Client: Which surface of the target does this nanobody cover? The target is a Spo0E family aspartyl-phosphate phosphatase from Bacillaceae.

Target sequence: MTTGTSLEIQIEQLRKKMYHAYENNESYDHIIKISQKLDDLLNKLDNLKKTHKLNEKSGGRLYR

Starting nanobody: EVQLVESGGGVVQPGGSLRLSCAASGFPSPLRAMYWYRQAAGIERELIASILVEDLIPYVDSVKGRFTISRDNSENTMYLQMNSLRAEDTGLYYCAKYESYYDDSLGGWVPKIYWGQGTLVTVSS

Predicted structure:
């Protein structure tokens, strides 16, 4: 499982790659595939932040 | 339930304009990237325009300069402004949203594309 810091690095690397592909008029299909991968990673990061938030709340409290 | 609803299609003369809308609802993820496709009779759907992550907006050559995508994030609505319409632009216009989710039984990410019902654009004299 990728950590949040490692995931953020991957996101930034893909963002730069996407802008490079777009600015250099790479194929439409290629730019879209990069964008889709970036969107997937951003969703993954959002879910990790949500999970960490829930764990912080649960870790401070026990339920019977 | 996730839903994409297109509207704004109609009959126009060559050289005319239409503005299509795609209202999105029920998606669990932020609407970062969305797509316009069209389908002429007897042809498979073709991607014609996209608004991508970081608001990059590529178009296919056949519509570049005539069509403009925009988006209203407060309304979860994407638009396609279509100007200088030609007979070859006739077809069903669909918006689409690509989503991936992790499937534990397959051990990987599974892509899914969501489609609207389509809105018909007819360009004829």
């Amino acid at each position: 499982m990728t950590t949040g810091t490692s995931l953020e690095i991957q996101i930034e690397q893909l963002r730069k790659k996407m802008y490079h592909a777009y600015e250099n008029n790479e194929s439409y299909d290629h730019i879209i595939k990069i964008s889709q991968k970036l969107d997937d990673l951003l969703n993954k990061l959002d879910n990790l932040k949500k999970t960490h938030k829930l764990n912080e709340k649960s870790g401070g409290r026990l339920y019977r | 339930e996730v839903q994409l609803v297109e509207s704004g299609g109609g009959v126009v003369q060559p050289g005319g304009s239409l503005r299509l809308s795609c209202a999105a609802s029920g998606f669990p993820s932020p609407l970062r990237a969305m797509y316009w496709y069209r389908q002429a009779a007897g042809i498979e759907r073709e991607l014609i325009a996209s608004i991508l992550v970081e608001d990059l907006i590529p178009y296919v050559d056949s519509v570049k300069g005539r069509f403009t995508i925009s988006r209203d994030n407060s309304e979860n609505t994407m638009y396609l402004q279509m100007n200088s319409l030609r007979a070859e632009d006739t077809g069903l216009y669909y918006c689409a949203k690509y989503e991936s989710y992790y499937d534990d039984s397959l051990g990987g990410w599974v892509p899914k594309i969501y489609w609207g019902q389509g809105t018909l654009v007819t360009v004829s004299s």

Consultant: It covers a helical face, with a hydrophobic patch around target Tyr22, Tyr28 and Ile32, an acidic stretch including Asp39 and Asp46, and the basic Arg15. Numbering is sequential along each chain. Every structure and binding effect we discuss is a computational prediction, not a measurement.

Client: I only have budget for variants that improve binding. Does Arg32Leu in CDR1 qualify?

Consultant: It doesn't; predicted binding goes down. Binder Arg32 forms salt bridges with target Asp39 and Asp46, hydrogen-bonds to Asn43 and lies against Leu42. Leucine cannot supply those polar bonds, though this variant's placement is too uncertain to describe its contacts.

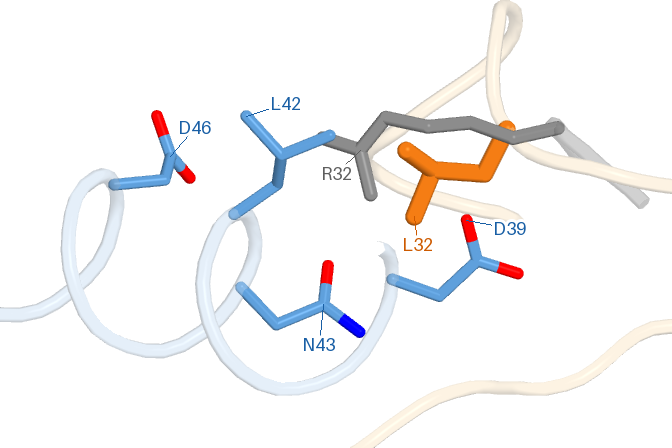
Arg32Leu is shown with the old side chain gray, the new one orange, and target Asp39, Leu42, Asn43 and Asp46 blue. Dashes in these pictures mark polar contacts in a single prediction; the text goes by what most predictions agree on, which may be fewer bonds.

Client: Does Ile57Met in CDR2 do anything to binding at all?

Consultant: Not really, it's predicted to be neutral. Either side chain only grazes target Tyr22, so there seems little to gain or lose.

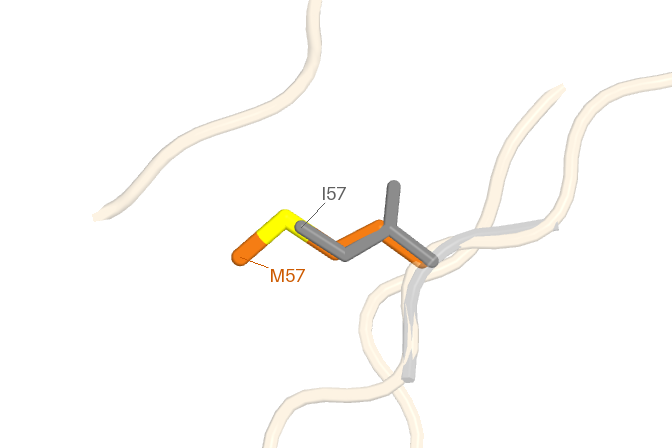
Ile57Met is shown with no target residue near enough to draw.

Client: If the binder carried Ala33Val in CDR1, would its binding get stronger?

Consultant: No, computed binding would stay about the same. Alanine skims target Ser35 and Asp39, while valine rests against Asp39 without evident benefit. The starting design remains the current lead.

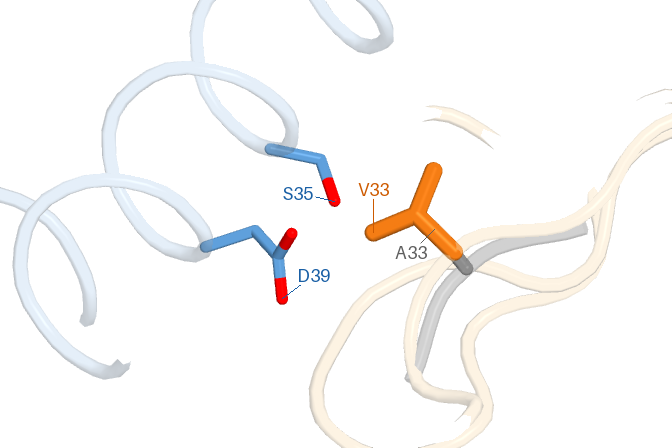
Ala33Val appears beside target Ser35 and Asp39.

Client: Does Pro58Leu in CDR2 improve complementarity at the interface?

Consultant: Yes, predicted binding improves greatly, making this the current lead. Proline contacts target Tyr22 and Tyr28; leucine also reaches Ile31 and Ile32, probably filling the hydrophobic patch better. The bonds to target Tyr28 also rearrange: backbone hydrogen bonds from binder positions 49, 50 and 58 give way to bonds from the Tyr59 backbone and Lys64.

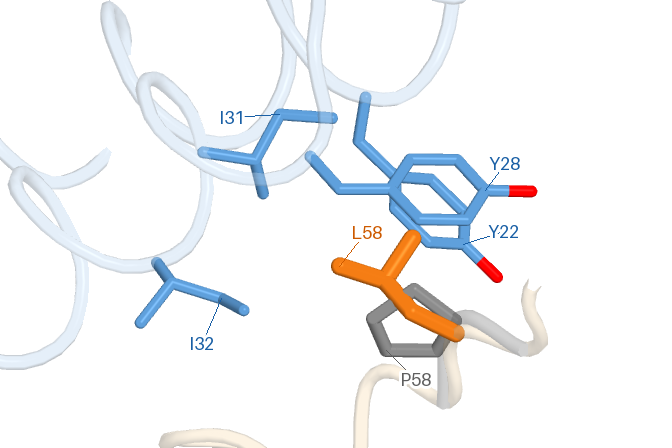
Pro58Leu appears among target Tyr22, Tyr28, Ile31 and Ile32.

Client: Does Arg32His earn a place in my budget?

Consultant: It doesn't; predicted binding drops sharply. Histidine still touches target Leu42 and hydrogen-bonds to Asp39, but both salt bridges and the Asn43 bond disappear. Being shorter and mostly uncharged, it seems a poor match for this acidic stretch.

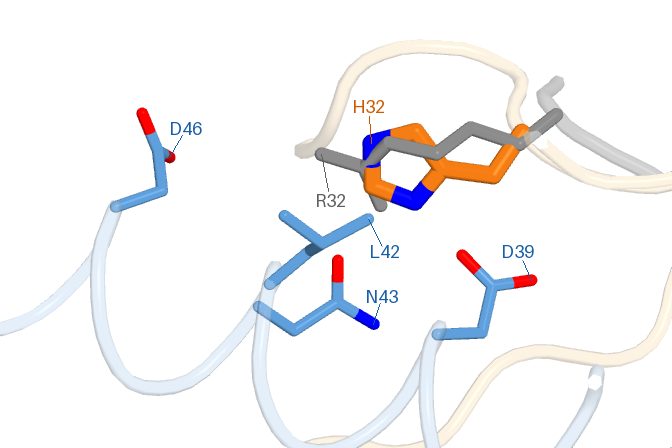
Arg32His is drawn with target Asp39, Leu42, Asn43 and Asp46.

Client: Do Pro30Lys, Glu54Asp and Ser100Tyr, one in each CDR, together do anything to binding?

Consultant: Not really, the set is computed to be neutral and isn't kept. Lys30, like proline, only brushes the target. Asp54 preserves glutamate's salt bridge to target Arg15 and hydrogen bond to Tyr19. Tyr100 trades a hydrogen bond to target Asp40 for one to Gln36, and leans on both.

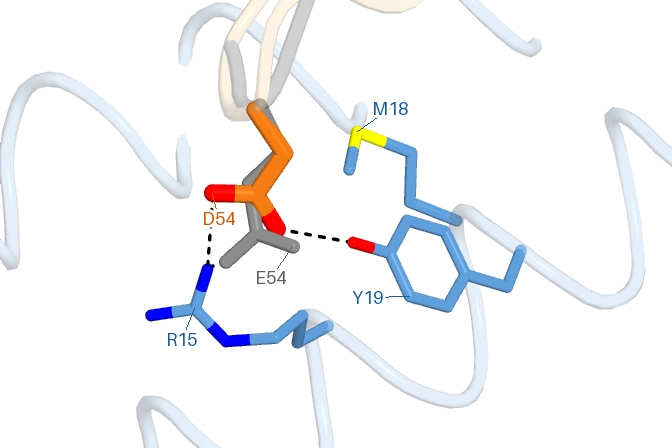
Glu54Asp is drawn with target Arg15, Met18 and Tyr19.

Client: If the binder carried Leu58Asp, would binding get stronger?

Consultant: No, it is predicted to weaken greatly. Leucine's contacts with target Tyr22, Tyr28, Ile31 and Ile32 vanish, aspartate finds no stable partner, and the nanobody sits differently. Burying a charge in that hydrophobic patch is probably too costly.

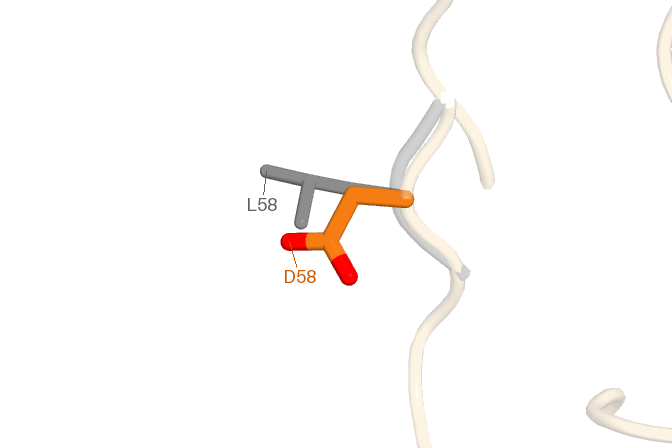
Leu58Asp is shown with the old binder overlaid on the new pose and no target residue near enough to draw.

Client: Does Glu54Asp, combined with Trp109Gln and Pro111Ser in CDR3, improve complementarity?

Consultant: Yes, modelled binding improves, and all three join Leu58 in the current lead. The contacts don't explain why. Asp54 keeps the bonds to target Arg15 and Tyr19, binder position 109 goes from grazing target Lys44 to grazing Asp40, and position 111 has no lasting contact either way. No single mutation can take the credit.

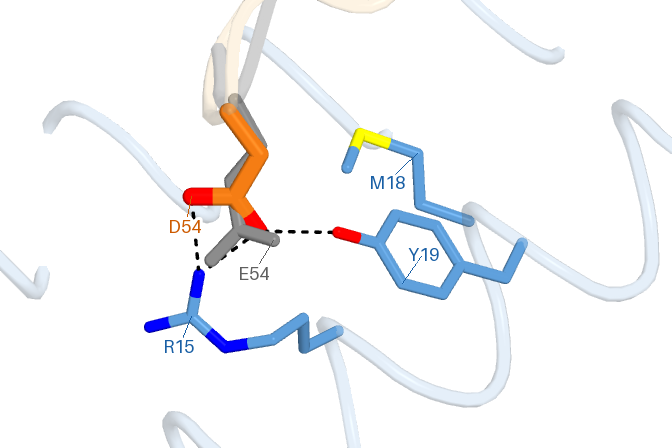
Glu54Asp appears beside target Arg15, Met18 and Tyr19.

Client: Is the combination of Asp54Val and Ile57Asn in CDR2 with Lys97Tyr in CDR3 worth funding?

Consultant: It isn't; predicted binding falls steeply. Valine touches target Met18 and Tyr19 but gives up the Arg15 salt bridge and Tyr19 hydrogen bond. Binder position 57 loses its backbone bond to target Tyr22, while position 97 stays marginal. The lost polar bonds are plausible causes, but this round cannot separate them.

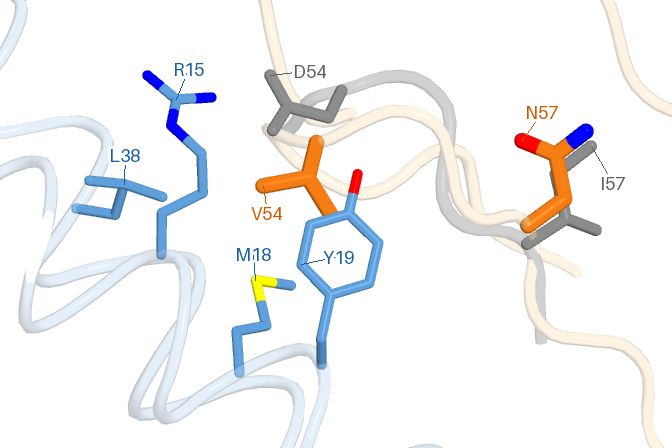
Asp54Val and Ile57Asn are drawn with target Arg15, Met18, Tyr19 and Leu38.

Client: Does Asp54Thr alone do anything to binding?

Consultant: Yes, it greatly weakens predicted binding. Threonine lies against target Arg15, Met18 and Tyr19 without aspartate's salt bridge or hydrogen bond, and binder Ile57 loses its backbone bond to target Tyr22. This suggests that position 54 needs a negative charge, which packing alone doesn't replace.

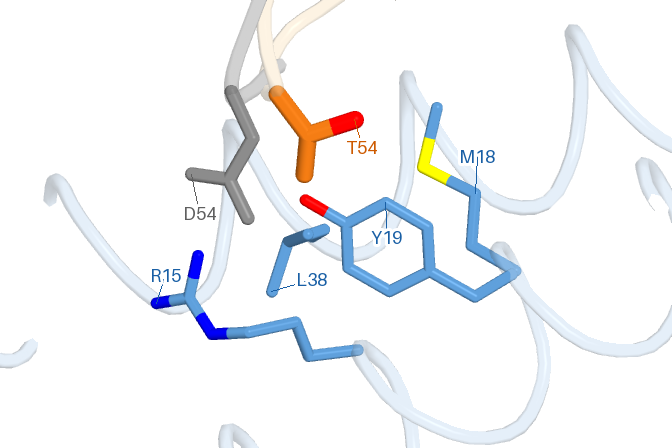
Asp54Thr appears with target Arg15, Met18, Tyr19 and Leu38.

Client: If the current lead carried Arg32Leu, would its binding get stronger?

Consultant: No, it is expected to weaken, as in the starting design. Leucine stays against target Asp39 and Leu42 but loses the salt bridges and the Asn43 bond. Binder Tyr98 picks up contacts with target Asp39 and Asp40, apparently too little to compensate.

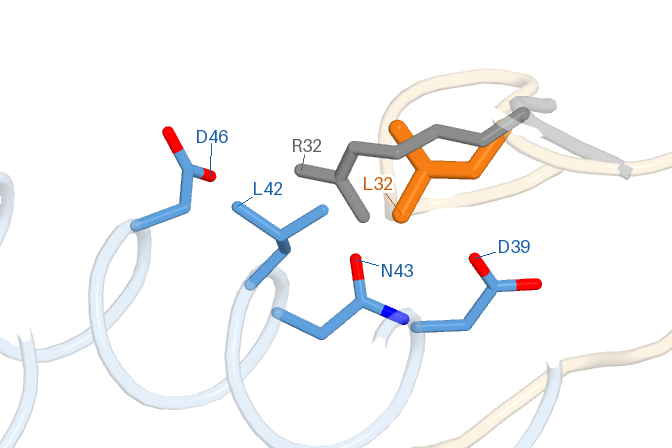
Arg32Leu is shown beside target Asp39, Leu42, Asn43 and Asp46.

Client: Does Arg32Tyr improve complementarity at the interface?

Consultant: No, computed binding worsens greatly. Tyrosine meets target Asp39 and Leu42 and hydrogen-bonds to Asp46, but a neutral hydroxyl seems no substitute for arginine's salt bridges. Binder Val53 also loses its backbone bond to target Ser35.

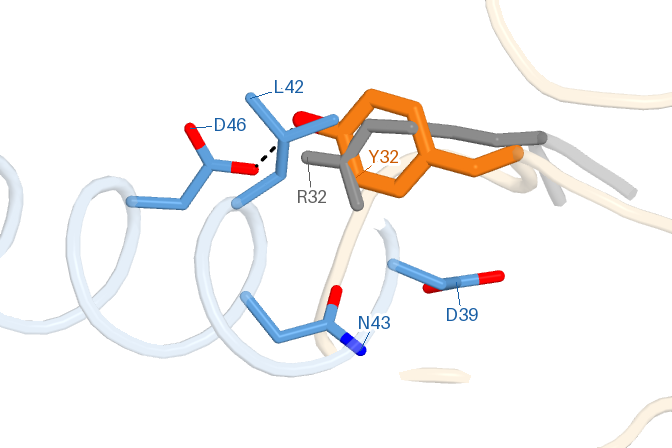
Arg32Tyr is drawn with target Asp39, Leu42, Asn43 and Asp46.

Client: Do Ala33Leu, Val53Leu and Asp54Met together qualify for my budget?

Consultant: They don't; predicted binding goes down. Leu33 settles against target Ser35, Gln36 and Asp39, and Leu53 in CDR2 extends to target Leu42. Met54, however, touches target Arg15 and Tyr19 without aspartate's polar bonds. Losing the acid may outweigh the added packing, though the individual effects are unresolved.

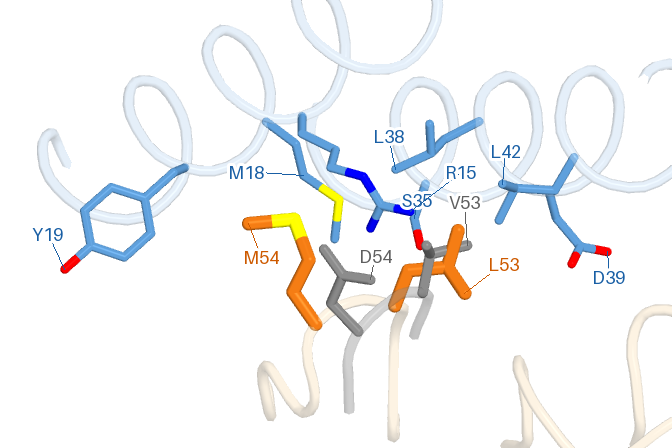
Val53Leu and Asp54Met appear with target Arg15, Met18, Tyr19, Ser35, Leu38, Asp39 and Leu42.

Client: Does Leu58Tyr, with Tyr98Thr and Ser100Lys in CDR3, do anything to binding?

Consultant: Yes, the set weakens modelled binding severely. Tyr58 retains target Tyr28 but loses Tyr22, Ile31 and Ile32, perhaps because its ring fits poorly where leucine nestles. Thr98 loosens the contact with target Gln36, while Lys100 makes firmer contact with target Asp40. Any of the three could contribute.

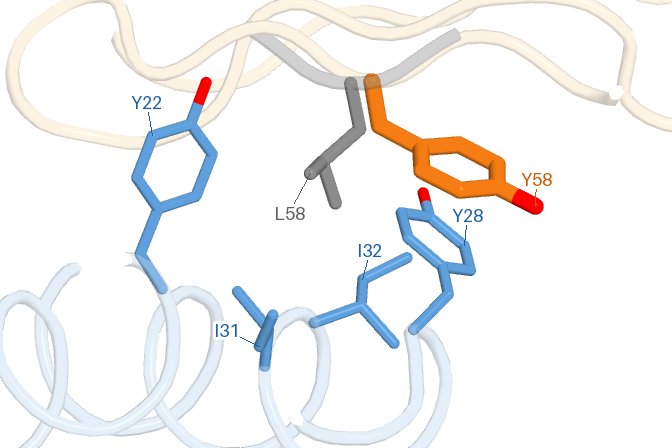
Leu58Tyr is shown with target Tyr22, Tyr28, Ile31 and Ile32.

Client: If the binder carried Ser100Arg, would binding get stronger?

Consultant: No, predicted binding would stay about the same. Serine skims target Asp40, whereas arginine lies along Gln36 and hydrogen-bonds to it. It forms no salt bridge, which may be why the extra charge brings no clear gain.

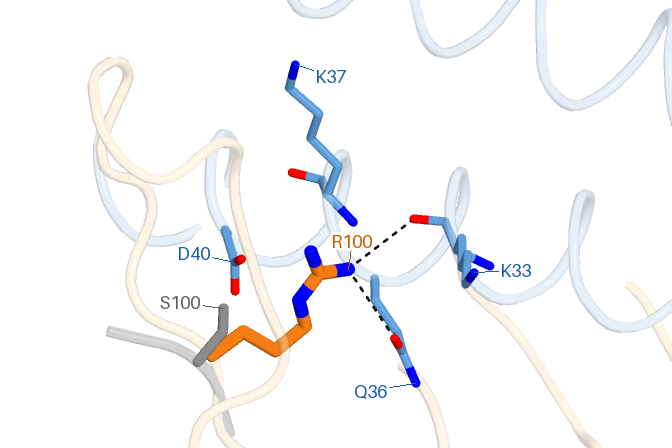
Ser100Arg appears with target Lys33, Gln36, Lys37 and Asp40.

Client: Does Ala33Ile improve complementarity at the interface?

Consultant: Yes, predicted binding improves, and Ile33 enters the current lead. Alanine only grazes target Ser35, while isoleucine fits against Ser35, Gln36 and Asp39. Binder Tyr98 also gains contact with target Asp39 and a hydrogen bond to Asp40. Isoleucine plausibly fills space that the smaller valine cannot, although valine's round uses an earlier design.

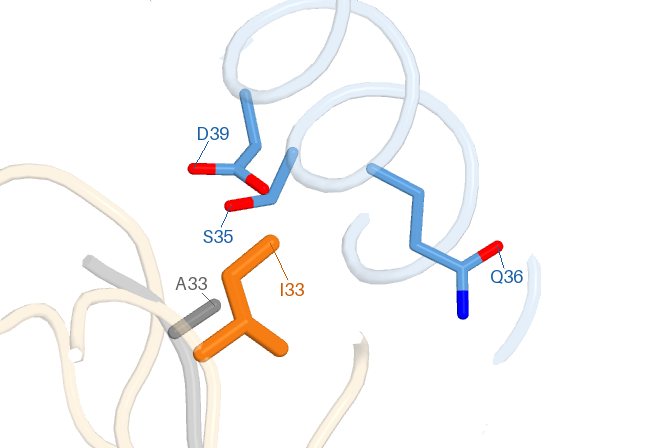
Ala33Ile is drawn beside target Ser35, Gln36 and Asp39.

Client: With Ile33 next door, does Arg32Tyr qualify for funding?

Consultant: It doesn't; computed binding goes down. Tyrosine still rests on target Asp39 and Leu42, but the salt bridges and Asn43 bond are gone, again pointing to a need for arginine's charge and reach.

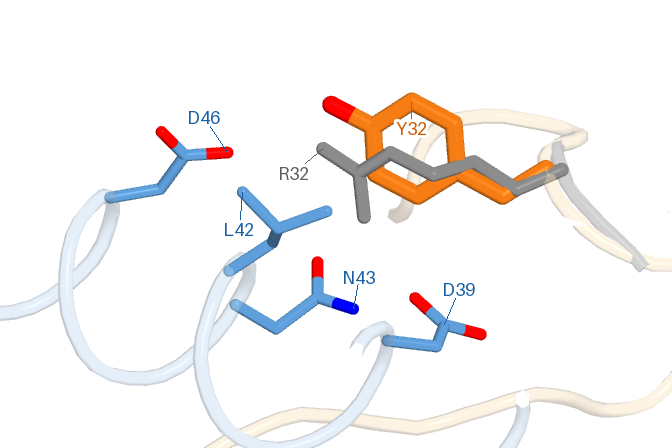
Arg32Tyr appears with target Asp39, Leu42, Asn43 and Asp46.

Client: Which design ranks best overall?

Consultant: The one carrying Ala33Ile, Glu54Asp, Pro58Leu, Trp109Gln and Pro111Ser. Its predicted binding is far better than the starting design's, and its interface is modelled with confidence.

Final sequence: EVQLVESGGGVVQPGGSLRLSCAASGFPSPLRIMYWYRQAAGIERELIASILVDDLILYVDSVKGRFTISRDNSENTMYLQMNSLRAEDTGLYYCAKYESYYDDSLGGQVSKIYWGQGTLVTVSS

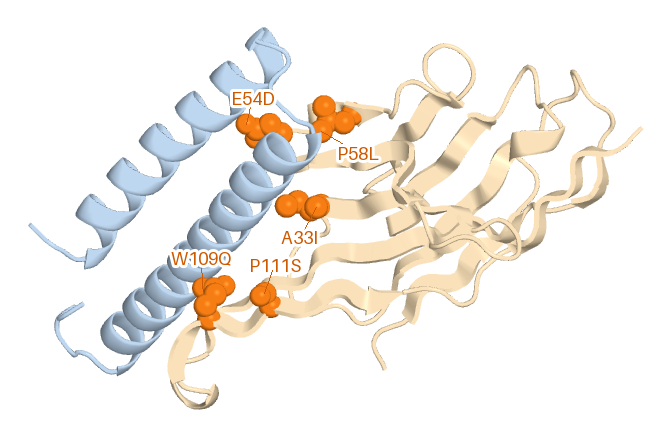
The whole final complex shows the target in pale blue, the binder in pale orange, and side chains that differ from the start as orange spheres.

Client: So what does this target want from a binder?

Consultant: The predictions favor matched charges combined with snug aliphatic packing. On the binder, they favor arginine at 32, facing target Asp39 and Asp46, and an acid at 54, facing target Arg15 and Tyr19. Aspartate and glutamate make the same bonds there, and no round compares them in isolation.

They also favor leucine at 58, against target Tyr22, Tyr28, Ile31 and Ile32, and isoleucine at 33, against target Ser35, Gln36 and Asp39. Binder Leu52, Val53, Leu56 and Tyr98 add packing, though none is varied alone. Methionine at 57 and arginine at 100 make little predicted difference.

The predictions argue against leucine, histidine or tyrosine at binder position 32, an uncharged residue at 54, and proline, aspartate or possibly tyrosine at 58. Added contact appears to help only where the side chain fits and the salt bridges from 32 and 54 stay intact.